Designing a minibinder against a Streptomyces caspase family protein

The target is a caspase family protein from Streptomyces, with this sequence: MRTVNALFVGIDDYLGKPLRGCVNDVTQAESWLRGQPGLAPRVLSLHDARATRARVVEGIGTHLGRSGPGDTALLWFSGHGSARDTDDPRAATGRSESLVCHDSLREGGQPLLRDTELGALLDRIARGGAHVVAVLDCCHAGGATREDAVPGARTRGVAWQPWWGTEASGGAGGGGAW

The starting design is a 63-residue minibinder: MTEKELREKLKKYGLDGMLPPEHDEELLKEALKVLKELLEKGEPFRVVIDKDNRKIEVINIKR

This is the structural model for those sequences.
Amino acid sequence: MRTVNALFVGIDDYLGKPLRGCVNDVTQAESWLRGQPGLAPRVLSLHDARATRARVVEGIGTHLGRSGPGDTALLWFSGHGSARDTDDPRAATGRSESLVCHDSLREGGQPLLRDTELGALLDRIARGGAHVVAVLDCCHAGGATREDAVPGARTRGVAWQPWWGTEASGGAGGGGAW
Amino acid sequence: MTEKELREKLKKYGLDGMLPPEHDEELLKEALKVLKELLEKGEPFRVVIDKDNRKIEVINIKR
Repeated sequence: MRTVNALFVGIDDYLGKPLRGCVNDVTQAESWLRGQPGLAPRVLSLHDARATRARVVEGIGTHLGRSGPGDTALLWFSGHGSARDTDDPRAATGRSESLVCHDSLREGGQPLLRDTELGALLDRIARGGAHVVAVLDCCHAGGATREDAVPGARTRGVAWQPWWGTEASGGAGGGGAW
Repeated sequence: MTEKELREKLKKYGLDGMLPPEHDEELLKEALKVLKELLEKGEPFRVVIDKDNRKIEVINIKR
């Protein structure tokens, strides 16, 4: 029996940029996980308005952070992503990729959860000996600044907003790879 | 199973190149099959679900 500390984040109800299916997808993933033989899931779910930046970061640090050797820490995020060019040498693709939390799209809202900060949070858990899996269900690779890359297709990328500031909010750590 | 083997399995199912419907139940099911295999392997992974292009990307995290 393996403990799986899981954080499911699903956001559809973004101000000005609603999505559909993100809450449904993480709900189905949670139900699937609870049905897996040989696993002992410990689930925290943050849907829509509950998925603030502060709660997501705390969920990673505290809920997933309970994970140790022999455990799995599972992050599943379904929602908007955002990417922009960066000259940071730690960004192997030349792009910074971030998760858009529920409170990031309003004017003056919270900063994005940047890939370097996410990476540092997850690296801390992995260094404690846990198996870490992150499922990122958002549009971010190469096309986040393009609103509609395929006619009729829904895009999950959001253009950079002025209130998100610079990319200075990343922590120390591996960065980039997450 | 290696990361390369997992990627070949996804390609074999033809998960790239199709325009998805707005809610893609089959892509979600395939992502869960990939997740099941990753949970069994015990190595750190990043799984990216690209619903716009019907692609699942598995990235082994070394750090």

The site has two adjoining parts. The target strand from H131 to D137 offers backbone hydrogen bonds to the binder's first strand, while target W32, L74 and W76 form a hydrophobic patch under the binder's second helix. All structures and outcomes here are computed, not measured. Each mutant is made from, and compared with, the current lead, meaning the best design so far.

Mutant 1. Does F45V give better predicted affinity than the starting design has? Result: No, poorer affinity. In the binder's first strand, valine keeps the backbone hydrogen bonds to target V132 and A134 and even adds contact with V133. The contacts do not explain the decline, though the aromatic ring may support the binder's own fold.

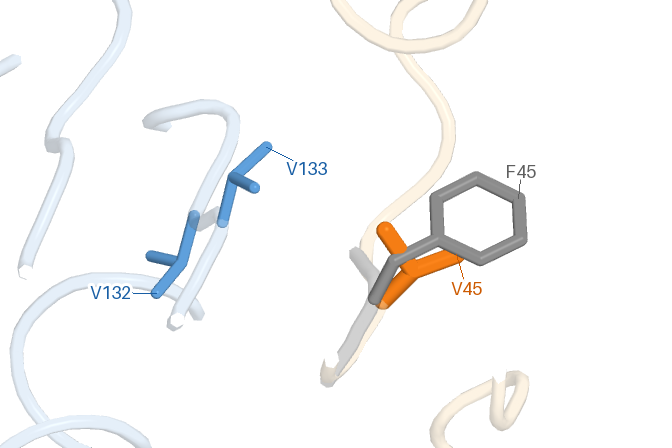
F45V beside target V132 and V133, with the old side chain gray, the new one orange and target residues blue. Each close-up shows one of several predicted models, with close polar atoms joined by dashes; the text counts only contacts that most of the models share.

Mutant 2. If P20E were the only difference from the current lead, would predicted binding remain the same? Result: Yes, about the same. This binder loop position makes no lasting contact with the target as either proline or glutamate.

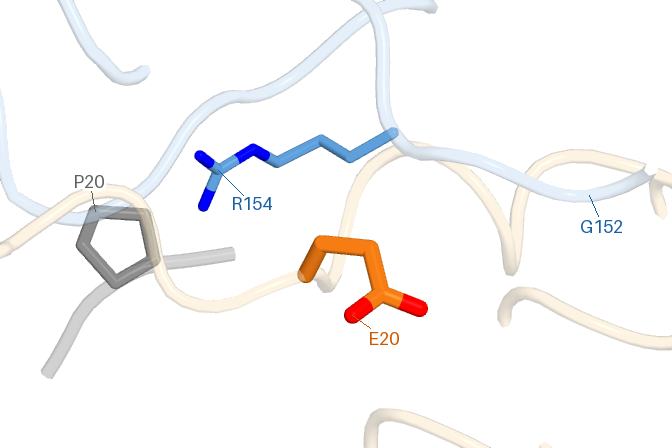
P20E near target G152 and R154, with the old binder laid onto the new pose.

Mutant 3. Would F45L make a stronger or a weaker candidate for binding? Result: Weaker, by prediction. The strand pairing with target V132 and A134 survives, and binder P20 gains contact with target R20. Since two smaller aliphatic residues both fall short, phenylalanine's size or shape probably matters.

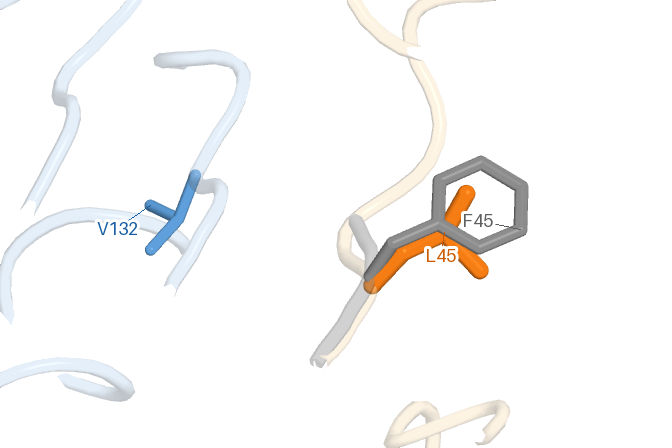
F45L beside target V132.

Mutant 4. Before V47I goes on the order sheet, is it expected to hurt binding? Result: No, it is essentially neutral. Both strand residues pair with target A134 and L136 and rest against V135. The pose shifts and binder K51 stops packing against target R156, but the extra carbon seems tolerated.

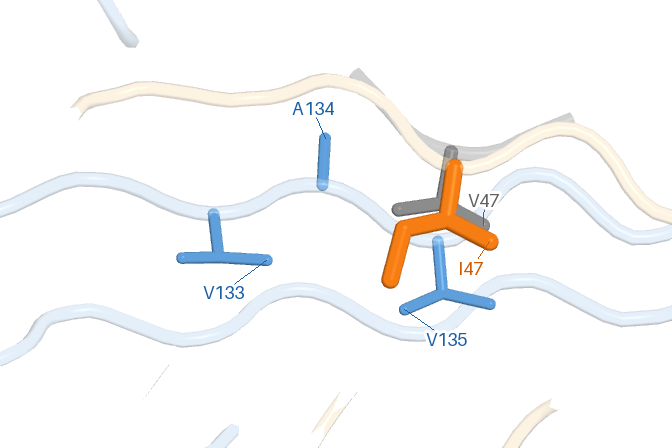
V47I with target V133, A134 and V135.

Mutant 5. Is predicted binding lost with L32E? Result: No, it is roughly preserved. In the second helix, leucine touches target A29, W32 and W76, whereas glutamate keeps only W32. Binder R46 loses its salt bridge to target E97, and binder K51 its packing against R156. A new hydrogen bond from binder H23 to target Q28 may partly compensate.

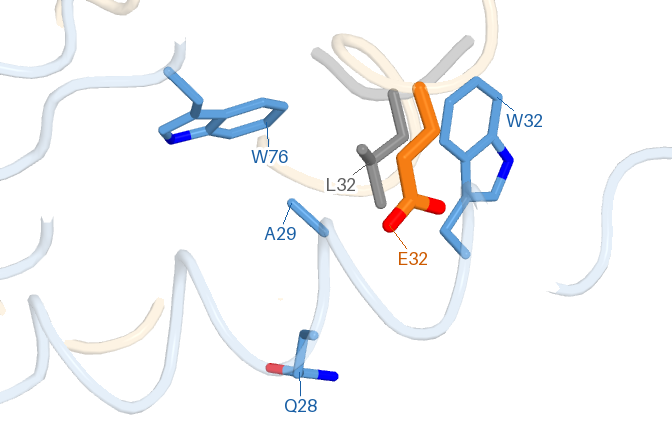
L32E with target Q28, A29, W32 and W76.

Mutant 6. Does E43Q retain less computed affinity than the current lead? Result: No, about the same. This loop residue keeps its backbone hydrogen bond to target H131, and binder K41 gains one too. The negative charge appears dispensable.

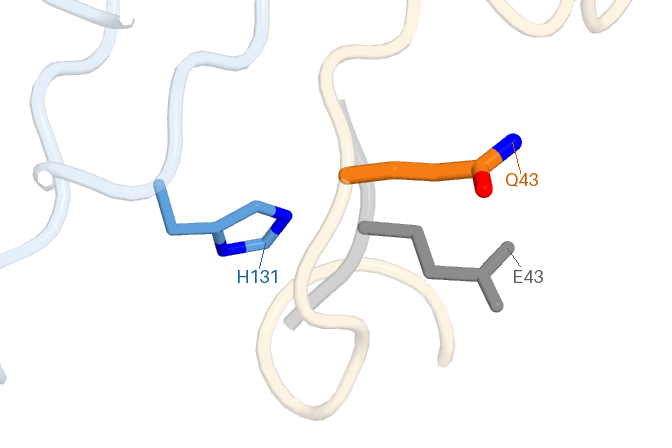
E43Q beside target H131.

Mutant 7. Does E25S give the binder better predicted affinity? Result: No, about equal affinity. Binder E25, in the second helix, hydrogen-bonds to target Q28, while serine finds no stable partner. That bond seems to add little, as is common where water can replace a polar contact.

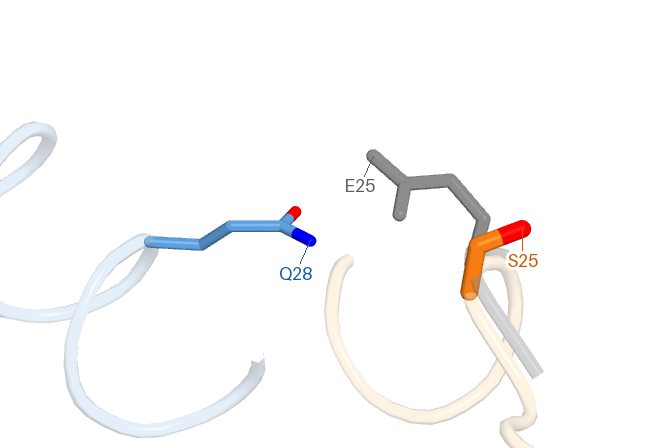
E25S near target Q28.

Mutant 8. With E43F as the only swap, would modelled binding remain the same? Result: No, it would decrease sharply. In the current lead this loop bonds to target H131, but the mutant cannot be placed reliably on the target, so its contacts are unknown. A bulky aromatic group may suit the loop poorly.

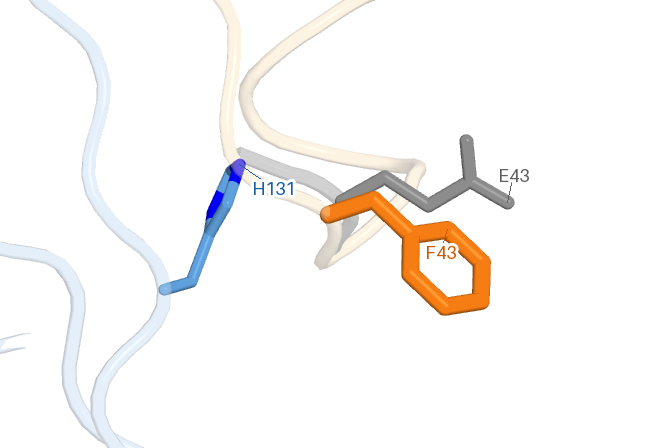
E43F with target H131.

Mutant 9. Is E43L a stronger or a weaker candidate for binding? Result: Weaker, the prediction suggests. The backbone bond to target H131 remains, but binder F45 loses its pairing with target V132, binder R46 its salt bridge to E97, and binder K51 its packing against R156. With glutamine tolerated and both hydrophobic swaps penalized, position 43 appears to prefer a polar side chain.

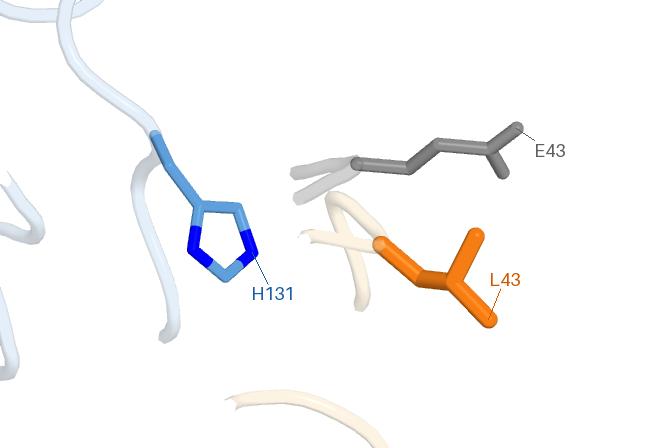
E43L next to target H131.

Mutant 10. Before we order V48T, is it predicted to hurt binding? Result: No, it helps greatly, and this mutant replaces the starting design as the current lead. Valine and threonine both only graze target L136 from the first strand, although the pose shifts. Threonine puts a hydroxyl on a similar branched shape and may help the strand settle differently, but the contacts leave the gain unexplained.

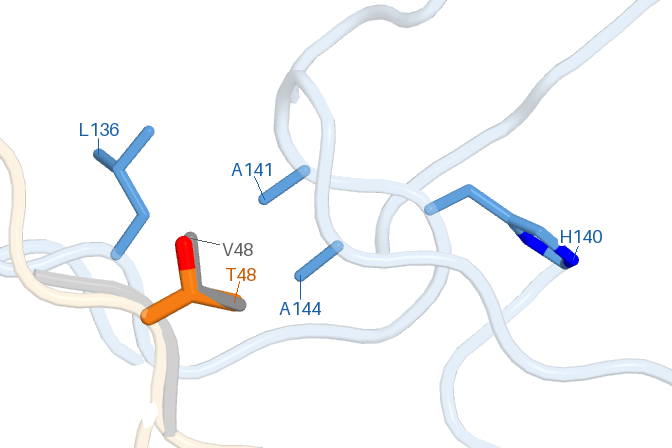
V48T with target L136, H140, A141 and A144.

Mutant 11. Is binding lost with I49R? Result: Yes, predicted binding declines steeply. Binder I49 pairs its backbone with target L136 and nestles against W76, V135 and D137. With arginine, no dependable pose emerges. Despite the nearby aspartate, a long charged side chain probably fits this largely hydrophobic spot badly.

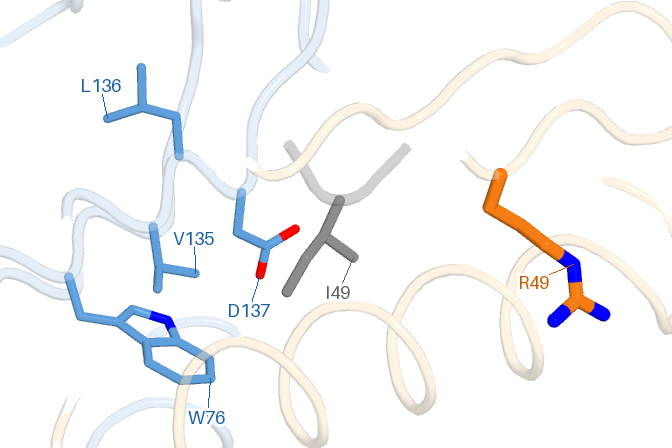
I49R laid onto the earlier design's pose, with target W76, V135, L136 and D137.

Mutant 12. Does L38I retain less predicted affinity than the current lead? Result: Yes, it retains less. This second-helix position trades a backbone hydrogen bond to target H131 for packing against V133. The lost bond may be responsible, or isoleucine's branching near the backbone, which suits helices less well.

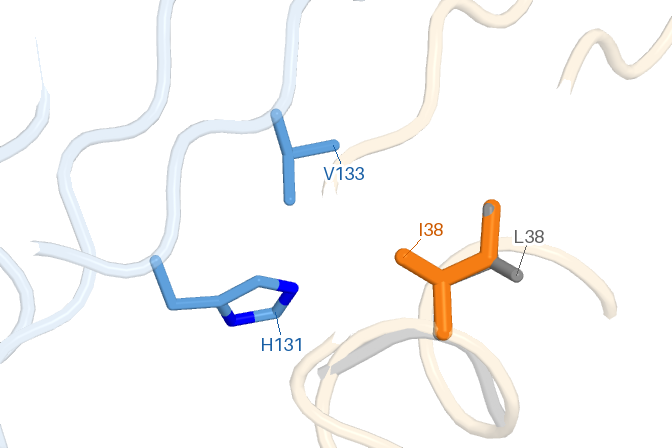
L38I with target H131 and V133.

Mutant 13. Does V47A give better computed affinity than the current lead has? Result: No, poorer affinity. Alanine keeps the backbone bonds to target A134 and L136 but no longer reaches V135, and the pose shifts. Given that isoleucine is tolerated in mutant 4, the position seems to need enough hydrophobic bulk to meet V135.

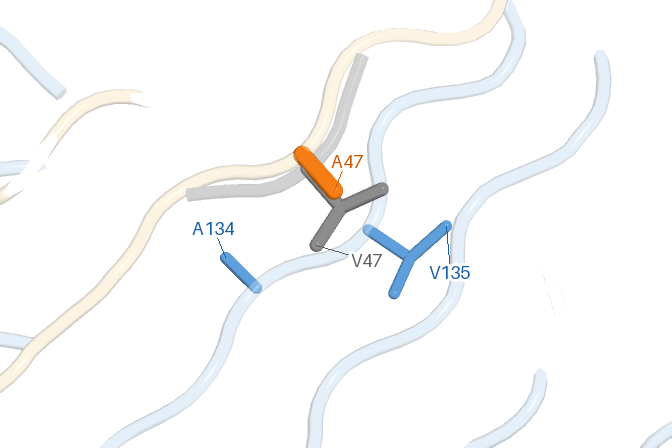
V47A beside target A134 and V135.

Mutant 14. If I49K were the only change, would predicted binding stay the same? Result: No, it would fall a long way. Isoleucine sits against target W76, V135 and D137, whereas the lysine mutant has no trustworthy placement. As with arginine, the likely cost is putting a charge where nonpolar packing was.

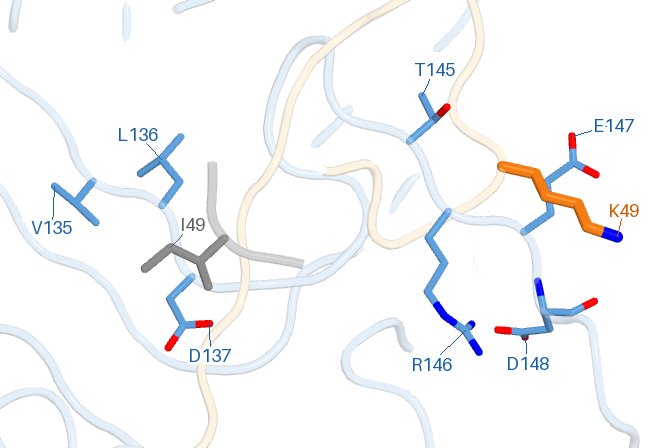
I49K laid onto the earlier design's pose, with target V135 to D137 and T145 to D148.

Mutant 15. Would L35A be a stronger or a weaker candidate for binding? Result: Far weaker, by prediction. From the second helix, leucine reaches target W32, L74 and W76, and alanine only W32. The pose shifts, and binder L28 and I49 also lose target W76, although binder A31 gains it. L35 appears to anchor the surrounding hydrophobic cluster.

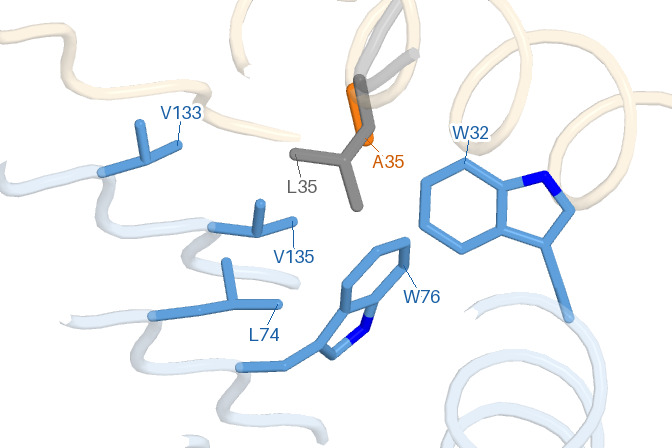
L35A with target W32, L74, W76, V133 and V135.

Mutant 16. Before L35Y joins the order sheet, is it expected to hurt binding? Result: Yes, predicted binding suffers badly. Leucine's fit against target W32, L74 and W76 gives way to an uncertain pose. Tyrosine is probably too large or too polar for a space that alanine underfills.

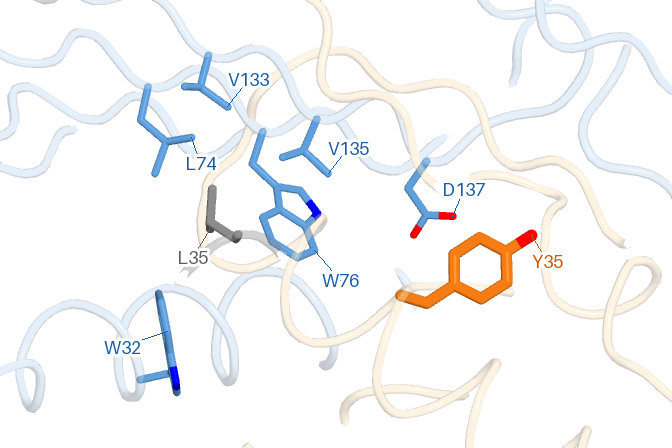
L35Y laid onto the earlier design's pose, with target W32, L74, W76, V133, V135 and D137.

Mutant 17. Is predicted binding lost with N60Q? Result: No, it improves, and the swap joins V48T in the current lead. Neither residue at this second-strand position touches the target consistently. The pose shifts and binder R63 gains contact with target G175, so the benefit is presumably indirect.

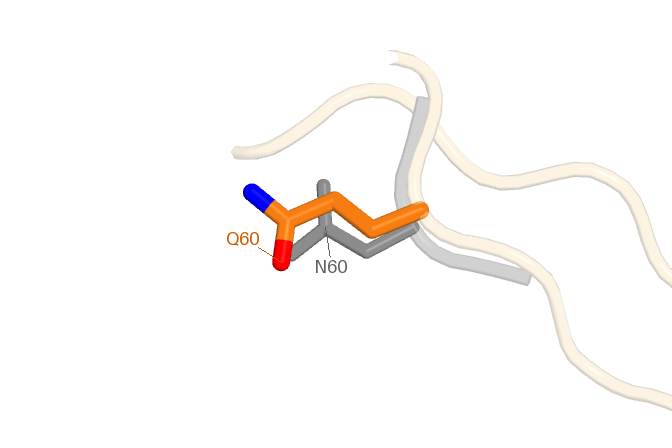
N60Q, with no target residue close enough to be drawn.

Mutant 18. Does P44L retain less modelled affinity than the current lead? Result: No, it holds more, and the swap is kept. At the start of the first strand, proline touches only target W178, while leucine also reaches A126, H131 and V132. As the pose shifts, binder E43 pairs with the backbone of target V132, and binder F45 and I61 gain contact with target V133 and A177, respectively. Binder K41 and E43 give up their bonds to target H131, and binder R63 its contact with D123. Broader packing and extended strand pairing plausibly outweigh those losses.

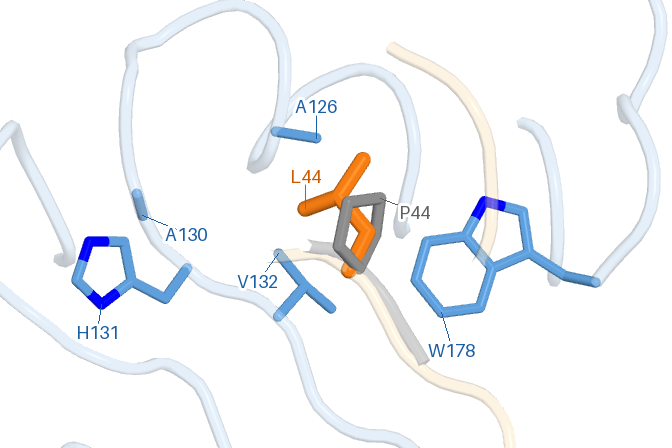
P44L with target A126, A130, H131, V132 and W178.

The best design overall carries P44L, V48T and N60Q. Its modelled interface is confident, and it is predicted to bind far better than the start.

Its sequence is: MTEKELREKLKKYGLDGMLPPEHDEELLKEALKVLKELLEKGELFRVTIDKDNRKIEVIQIKR

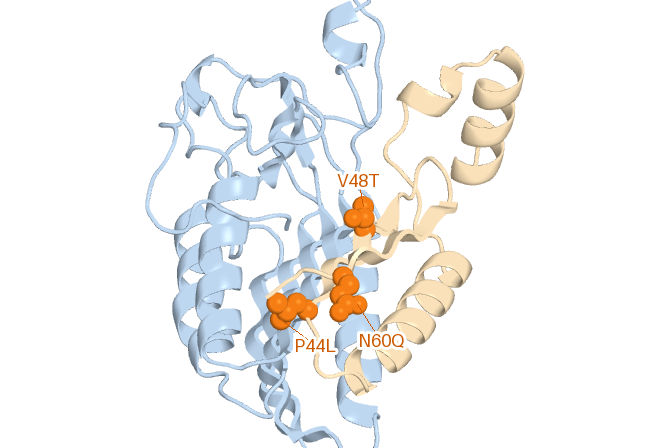
The final complex, with the target pale blue, the binder pale orange and the side chains that differ from the start as orange spheres.

Against this target, the predictions favor a binder strand that pairs with target V132, A134 and L136, backed by hydrophobic side chains: leucine at binder position 44, phenylalanine at 45, valine or isoleucine at 47, and isoleucine at 49. Beside it, they favor a helix with L35 seated against target W32, L74 and W76, and leucine over isoleucine at 38. Binder position 43 does best when polar. Threonine at 48 and glutamine at 60 are also favored despite little direct contact, so positions bordering the interface deserve attention.

The predictions argue against a positive charge at binder position 49, a much smaller or larger residue at 35, less bulk at 45 or 47, and hydrophobic residues at 43. They are largely indifferent to the swaps tried at 20, 25 and 32.